# Design review: a minibinder against an Algoriphagus sanaruensis DUF4174 domain-containing protein

Target sequence, possibly one domain of the full protein: MIWMLFLLLVSFQETPQKPKDLVWKYRILIIQGRNEPKLFEETLKAEIEERKLALFWFSEGKLEKTIYPKRIDEASFLSLIEKKERWILIGLDGGKKAVGVEDPDFETLKKIIDSMPMRRLERSRNG

Starting binder, 75 residues: MKFSDKEVDDILSDLRSRLKYYKKEGDDEDLMEIMDEALKNFGVVVKRSENPEKYSKKLDALEKEHNEYVESIKQ

Computed backbone of the complex, before any changes:
């Protein structure tokens, strides 16, 4: 009985996140397709986190991998990407910044993100 | 590294949009801490801008608005 009350309290506190909950906190990269993108490698994690980038890979409508610490409302995130798109990049302001039909390439994504005003602000103390 | 007026204006526009956003969304501690860091970084941008005196006044206004909001929700 005590565990039931604890589970209810924890469940009540864990509302699945929606895209608006990430506005001004994270950039969002949504990828869809059966092939895993080459973005979940351990060697990329630091650069992804430095850019405040949350990653969500969907395969056949199901979230398969993510770099984001909380549960999400999968349908609301999946709705941000059109069926023909392999990936979409959403900026801190919640606006669409880029889309692609080919596999995502981190060097290309890094170049796009590093040109953004808020990314330049984040880096201003590095000279 | 120097920041052009356009680059500073783009950053300033985003900072103002962020401020309006979290004031509307209420007591979000994470967004306010993120704004504190952003304002410190903007100080560096202002010093390296083409017009430091102009943008210093804009930074002061942003800091005042942010600090007043943070104080108002501690009550």
């Amino acid at each position: 009985m005590i565990w039931m009350l604890f589970l209810l309290l924890v469940s009540f506190q864990e509302t699945p996140q929606k895209p608006k909950d990430l506005v001004w906190k994270y950039r969002i990269l949504i990828i869809q397709g059966r092939n895993e993108p080459k973005l979940f490698e351990e060697t990329l994690k630091a650069e992804i986190e430095e850019r405040k980038l949350a990653l969500f890979w969907f395969s056949e409508g199901k979230l398969e991998k993510t770099i984001y610490p909380k549960r999400i409302d999968e349908a609301s995130f999946l709705s941000l990407i059109e069926k023909k798109e392999r990936w979409i990049l959403i900026g801190l302001d919640g606006g669409k910044k880029a889309v692609g039909v080919e596999d995502p390439d981190f060097e290309t994504l890094k170049k796009i993100i590093d040109s953004m005003p808020m990314r330049r602000l984040e880096r201003s103390r590095n000279g | 590294m120097k920041f052009s007026d356009k680059e500073v204006d783009d950053i300033l526009s985003d900072l103002r949009s962020r401020l309006k956003y979290y004031k509307k969304e209420g007591d979000d501690e994470d967004l306010m801490e993120i704004m504190d860091e952003a304002l410190k970084n903007f100080g560096v941008v202002v010093k390296r801008s083409e017009n430091p005196e102009k943008y210093s006044k804009k930074l002061d206004a942003l800091e005042k608005e942010h600090n007043e909001y943070v104080e108002s929700i501690k009550q």

The site spans two stretches of the target. One holds Lys20 and the loop residues Val23, Trp24 and Lys25. The other is helical and presents Pro117, Met118 and Leu121 alongside the polar Arg120, Glu122, Ser124 and Arg125.

The starting binder meets both stretches with its first two helices. Its Ile11, Leu15, Asn41 and Phe42 gather around target Leu121, while its Asp14, Arg18, Tyr21 and Leu31 lie against target Trp24. Salt bridges link binder Glu7 to target Arg120 and binder Asp28 to target Lys25.

Every structure and binding effect described here is computed, not measured. Each step alters the template, meaning the best design so far, and is compared with it.

## Helix 2 and its neighbours

Step 1 makes F42L + R48I, and predicted affinity is much lower. Binder Phe42 rests against target Leu121, which the smaller leucine only grazes, and Ile48 cannot replace the arginine's hydrogen bond to the target's Ser124 backbone. Binder Asn41 also loses its hydrogen bonds, and binder Leu15 parts from Leu121. The whole patch seems to loosen, though the two changes cannot be weighed separately.

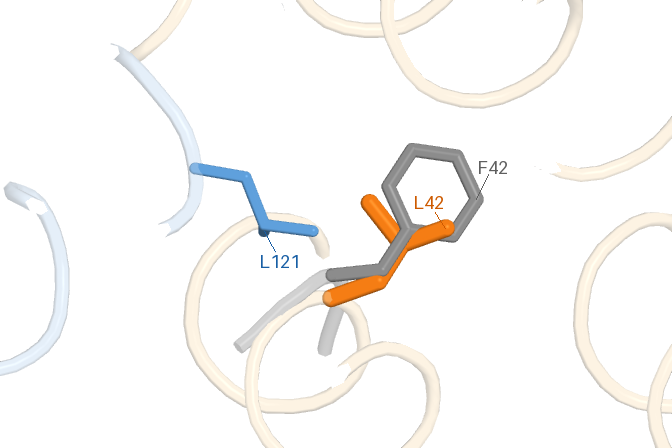
F42L beside target Leu121, with the old side chain in gray, the new one in orange and the target in blue. Here and below, any dashes link polar atoms that lie close in one sampled model; the text follows the consensus of the predictions, so the two can differ.

Step 2, F42Y alone, is expected to give a much weaker binder. The tyrosine keeps no steady contact with target Leu121 or any other target residue, and the binder shifts. Its Asp28 loses the salt bridge to target Lys25, and its Leu31 leaves target Trp24 and Lys25. Since only a hydroxyl is added, this position probably has little tolerance for extra length or polarity.

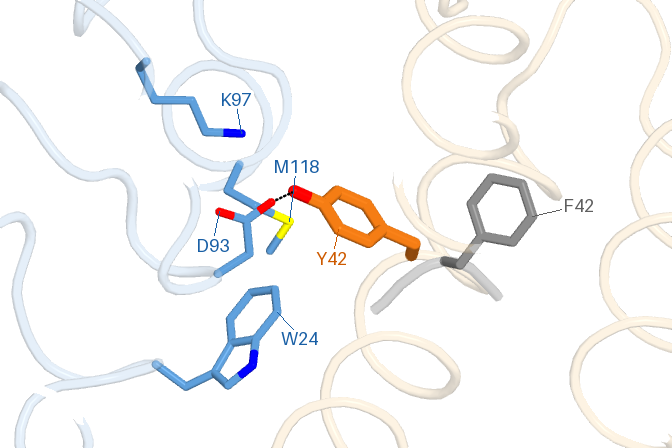
F42Y with target Trp24, Asp93, Lys97 and Met118, the old binder superimposed on the new pose.

With E25D + L31Y in step 3, predicted affinity falls sharply. In the template, Leu31 of helix 2 contacts target Trp24 and Lys25, while Glu25 of helix 1 has no steady partner. The variant cannot be placed reliably on the target, so there are no new contacts to explain the loss.

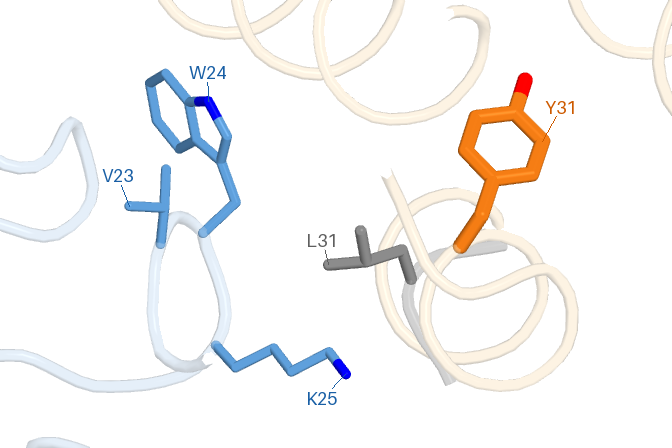
L31Y near target Val23, Trp24 and Lys25, the variant superimposed on the earlier design's pose.

Step 4 introduces K40Y + N41W, for a much lower predicted affinity. Binder Lys40 only brushes target Arg125, and Tyr40 finds no partner. Binder Asn41 has more to lose: it lies against target Leu121 and Arg125 and forms hydrogen bonds with the Leu121 backbone and with Ser124. Trp41 keeps only the Arg125 contact, and binder Phe42, Val44 and Arg48 lose interactions too, suggesting that the bulky indole holds the helices apart. The starting design remains the template.

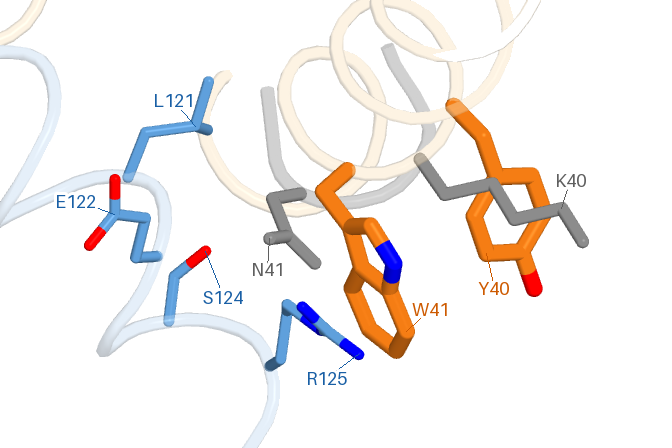
K40Y + N41W with target Leu121, Glu122, Ser124 and Arg125.

## The two ends of the interface

Step 5 makes F3Y + Y21F, and predicted affinity is higher. In the binder's N-terminal loop, Phe3 lies against target Ser124, whereas Tyr3 only skims it and Arg120. On helix 1, Phe21 keeps the ring contacts with target Val23 and Trp24 but gives up the hydrogen bond to the Lys20 backbone. Binder Glu25 gains a salt bridge to that lysine. These contacts do not show which change helps, and both enter the template.

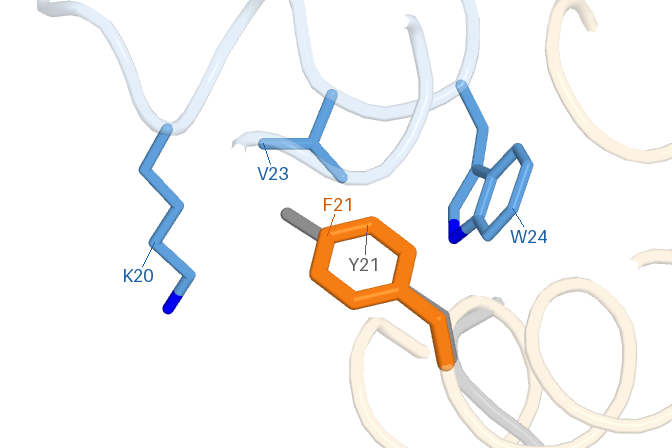
Y21F with target Lys20, Val23 and Trp24.

The V45I + R48N variant of step 6 is expected to be a weaker binder. On helix 2, Ile45 settles against target Leu121 and Ser124, which valine hardly reaches. However, Asn48 lacks the arginine's hydrogen bond to the Ser124 backbone, and binder Val44 loses target Arg125. The added packing apparently does not offset these losses.

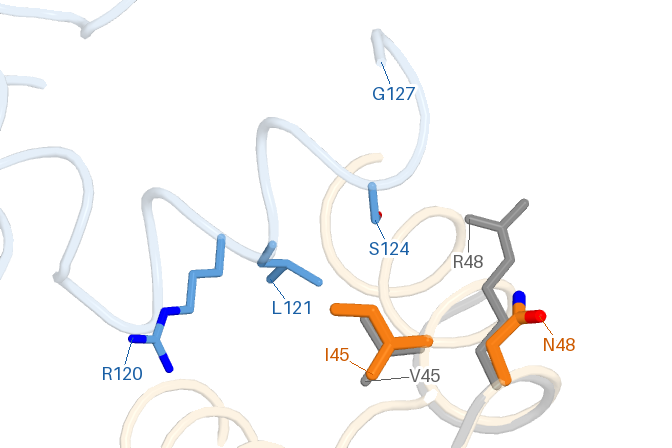
V45I + R48N with target Arg120, Leu121, Ser124 and Gly127.

Step 7, the reversal F21Y, leaves predicted affinity about the same. The hydrogen bond to the target's Lys20 backbone returns, and the ring still covers target Val23 and Trp24. The hydroxyl therefore seems dispensable, which points to F3Y as the source of the gain in step 5, although its faint contacts do not explain why. The template keeps Phe21.

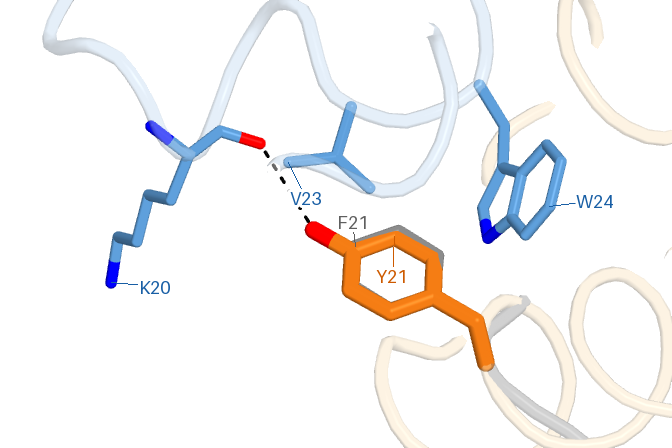
F21Y with target Lys20, Val23 and Trp24.

## Around the target's Trp24 loop

In step 8, S17A + D30E yields what is expected to be a stronger binder. Ala17 on helix 1 sits against target Trp24, which serine only brushes. Glu30 on helix 2, one methylene longer than aspartate, reaches target Lys25 and forms a salt bridge. Binder Glu25 also gains packing against target Lys20. A methyl group suits an indole and a carboxylate suits a lysine, so either change could contribute. Both are carried forward.

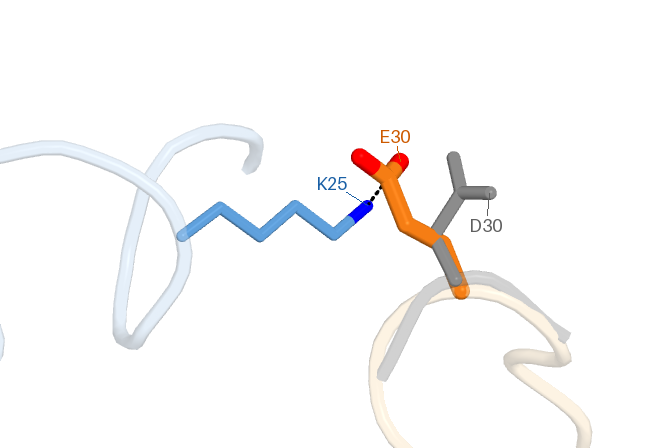
D30E beside target Lys25.

Step 9 pairs L31Y + V44F, and predicted affinity is lower. Binder Phe44 adds target Leu121 to the valine's contacts, and binder Tyr3 and Tyr22 pick up target Ser124 and Trp24, respectively. Tyr31, however, loses the leucine's hold on target Trp24 and Lys25, and the salt bridge from binder Asp28 breaks. Binder Ile11 and Leu15 also lose some packing. Together with step 3, this suggests that tyrosine fits poorly at position 31, though it is never tested alone.

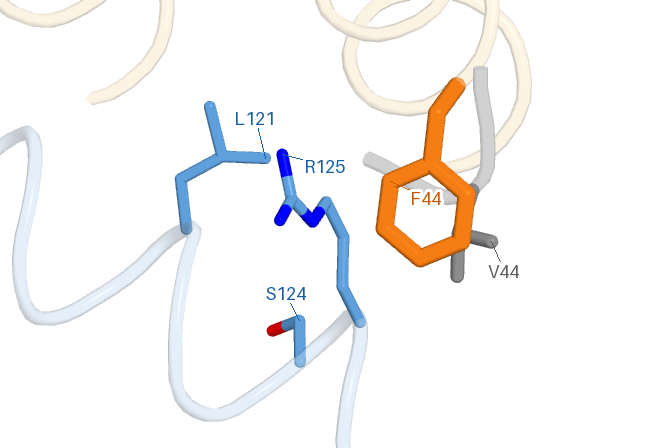
V44F with target Leu121, Ser124 and Arg125.

R18P + E25K, in step 10, is expected to bind far more weakly. Binder Pro18 still touches target Trp24, but proline tends to distort a helix, which may explain why its helix 1 neighbours Ile11 and Leu15 lose target Met118 and Asp14 trades target Trp24 for Pro117. At binder position 25, the lysine removes the salt bridge to target Lys20 and brings a positive charge near the target's own Lys25. Either change could be costly.

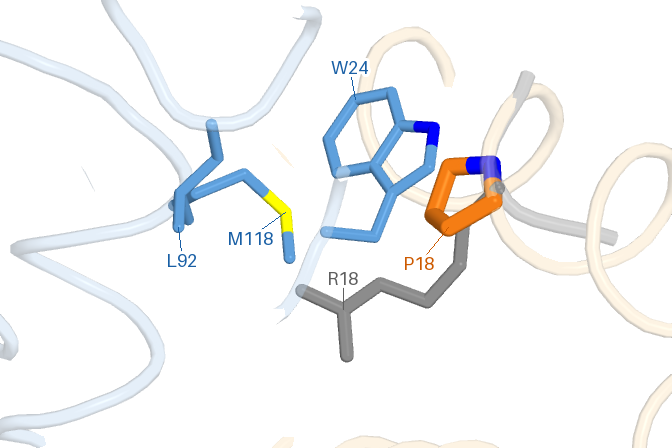
R18P with target Trp24, Leu92 and Met118.

## The charged rim and nearby surfaces

After D28N + K40L in step 11, predicted affinity is essentially unchanged. In the loop between the binder's first two helices, neutral Asn28 gives up the salt bridge to target Lys25. Binder Leu40, like the lysine, only skims target Arg125, and binder Glu25 loses its packing on target Lys20. The Asp28 bridge may be expendable because binder Glu30 also pairs with Lys25. Neither change is kept.

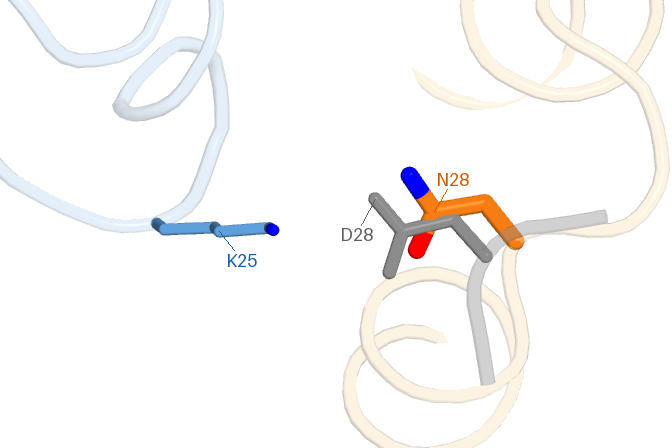
D28N beside target Lys25.

Step 12 brings I11M + E37A, with no real movement in predicted affinity. Binder Met11 keeps the contacts with target Pro117, Met118 and Leu121 and extends to Arg120. Binder Ala37 drops a salt bridge to target Arg125, and binder Val44 leaves target Ser124. The changes may each be neutral or may cancel, and the template stays as it is.

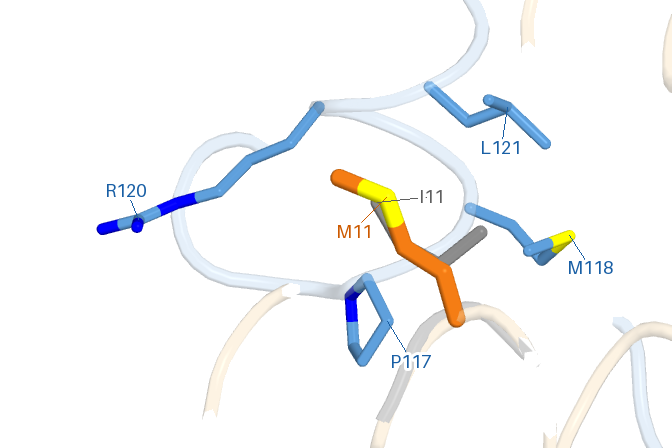
I11M with target Pro117, Met118, Arg120 and Leu121.

Step 13 makes the single change R18M, and predicted affinity is higher. Both side chains lie against target Trp24. Methionine offers the indole a flexible nonpolar surface without bringing a positive charge to a lysine-bearing part of the target, which plausibly accounts for the gain. The contacts alone do not show this: binder Ile11 even loses target Met118, and binder Asn41 loses its hydrogen bond to the target's Leu121 backbone. Met18 joins the template.

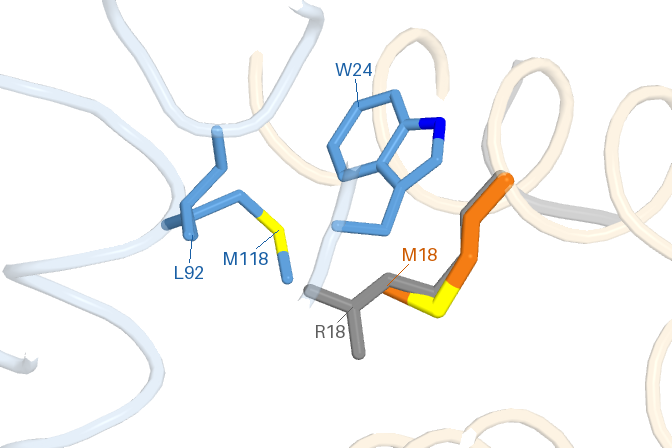
R18M with target Trp24, Leu92 and Met118.

The reversal E30D in step 14 is expected to bind about as well as the template. The shorter binder Asp30 loses both the packing and the salt bridge with target Lys25 at no evident cost, perhaps because binder Asp28 still pairs with it. This makes S17A the likelier contributor in step 8, although the template has changed since then. Glu30 stays.

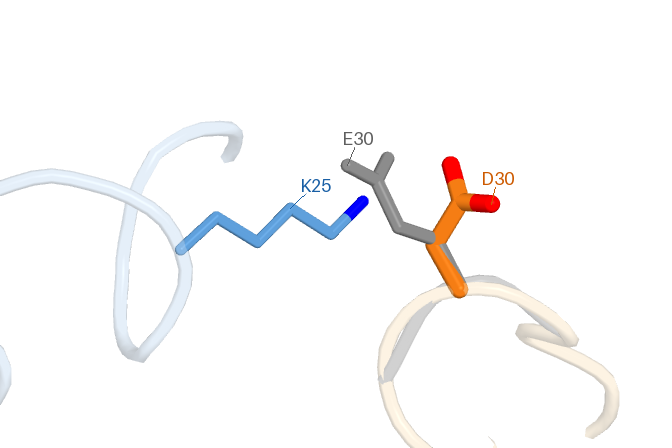
E30D beside target Lys25.

Step 15 tests K58E, and predicted affinity holds level. The position lies on binder helix 3, where neither residue makes steady contact with the target, so the charge reversal probably has little to act on. It is not adopted.

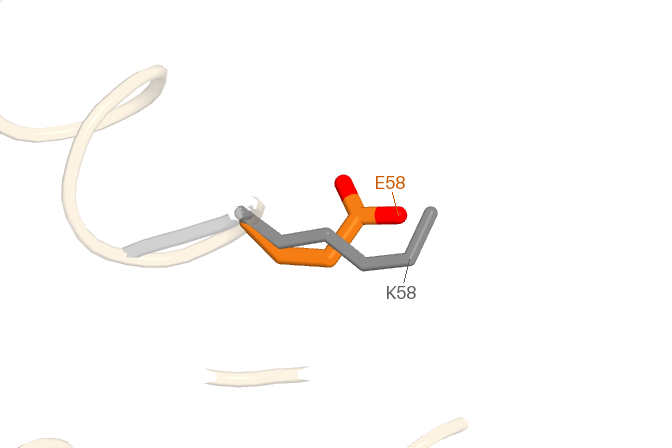
K58E, with no target residue near enough to be drawn.

## Around target Met118 and Leu121

With E30G + V45R, step 16 is expected to produce a weaker binder. Binder Arg45 lies against target Leu121 and forms hydrogen bonds to Ser124 and the Arg120 backbone. Meanwhile, binder Leu15 and Phe42 lose Leu121, and binder Asn41 loses its bond to Ser124. Gly30 gives up target Lys25, but step 14 shows that this salt bridge can be spared. Displaced packing around Leu121, or glycine's tendency to destabilize a helix, is a more likely cause.

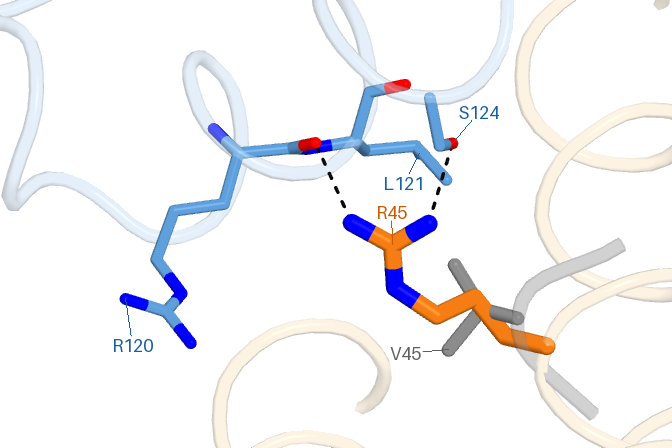
V45R with target Arg120, Leu121 and Ser124.

Step 17, D14W, lowers predicted affinity. On helix 1, tryptophan keeps the aspartate's contacts with target Trp24 and Met118 and adds Asp93 and Pro117, so lost contacts are not the explanation. The large ring may crowd this space or shield target Asp93 from water.

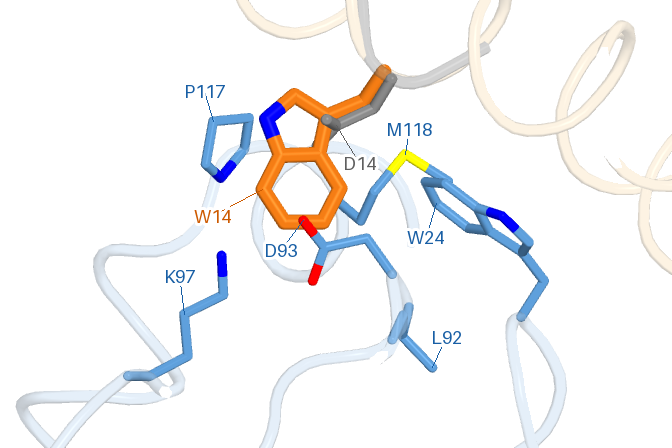
D14W with target Trp24, Leu92, Asp93, Lys97, Pro117 and Met118.

In step 18, L15I makes little difference to predicted affinity. Binder Ile15 keeps target Leu121 but loses Met118, and binder Glu25 loses its packing on target Lys20. The position appears to accept either aliphatic shape, and the template retains leucine.

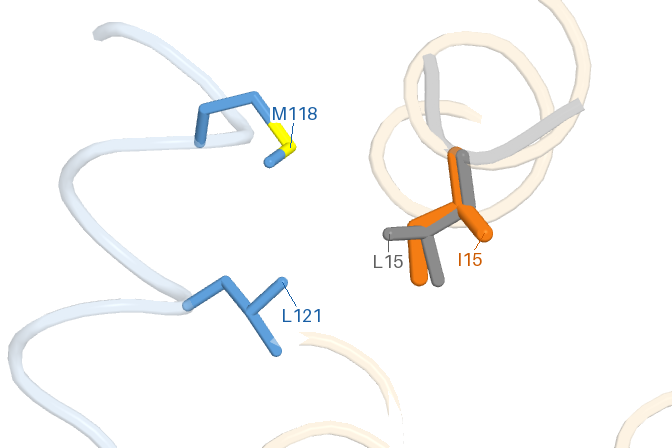
L15I with target Met118 and Leu121.

## The whole interface

The best design is the template from step 13, carrying F3Y + S17A + R18M + Y21F + D30E. Its predicted affinity is much higher than that of the starting binder, and its interface is modelled with confidence.

Final sequence: MKYSDKEVDDILSDLRAMLKFYKKEGDDEELMEIMDEALKNFGVVVKRSENPEKYSKKLDALEKEHNEYVESIKQ

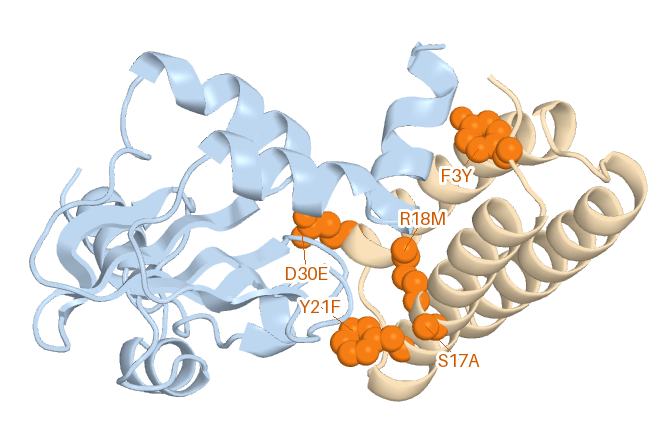
The final complex, with the target in pale blue, the binder in pale orange and the side chains that differ from the start as orange spheres.

The predictions favor a binder that fits mostly nonpolar side chains closely around target Trp24 and Leu121. Around Trp24, they favor methionine over arginine at binder position 18, either phenylalanine or tyrosine at 21, and probably alanine at 17 and leucine at 31. Around Leu121, they favor phenylalanine at binder position 42, aliphatic side chains at 11 and 15, and probably the compact, polar Asn41. Tyrosine appears preferable to phenylalanine at position 3, despite having no steady contact in the final complex.

At the rim, binder Glu7, Glu25 and Glu37 pair with target Arg120, Lys20 and Arg125, respectively, while binder Asp28 and Glu30 share target Lys25. Either bridge to Lys25 seems dispensable while the other acid remains.

The predictions argue most directly against tyrosine at binder position 42 and tryptophan at 14. Paired changes also cast doubt on proline at 18, lysine at 25, glycine at 30, tyrosine at 31, tryptophan at 41, leucine at 42, arginine at 45 and the replacement of Arg48. Larger side chains that add contacts bring no predicted gain in these steps, so the safer course is to preserve the packing around target Trp24 and Leu121.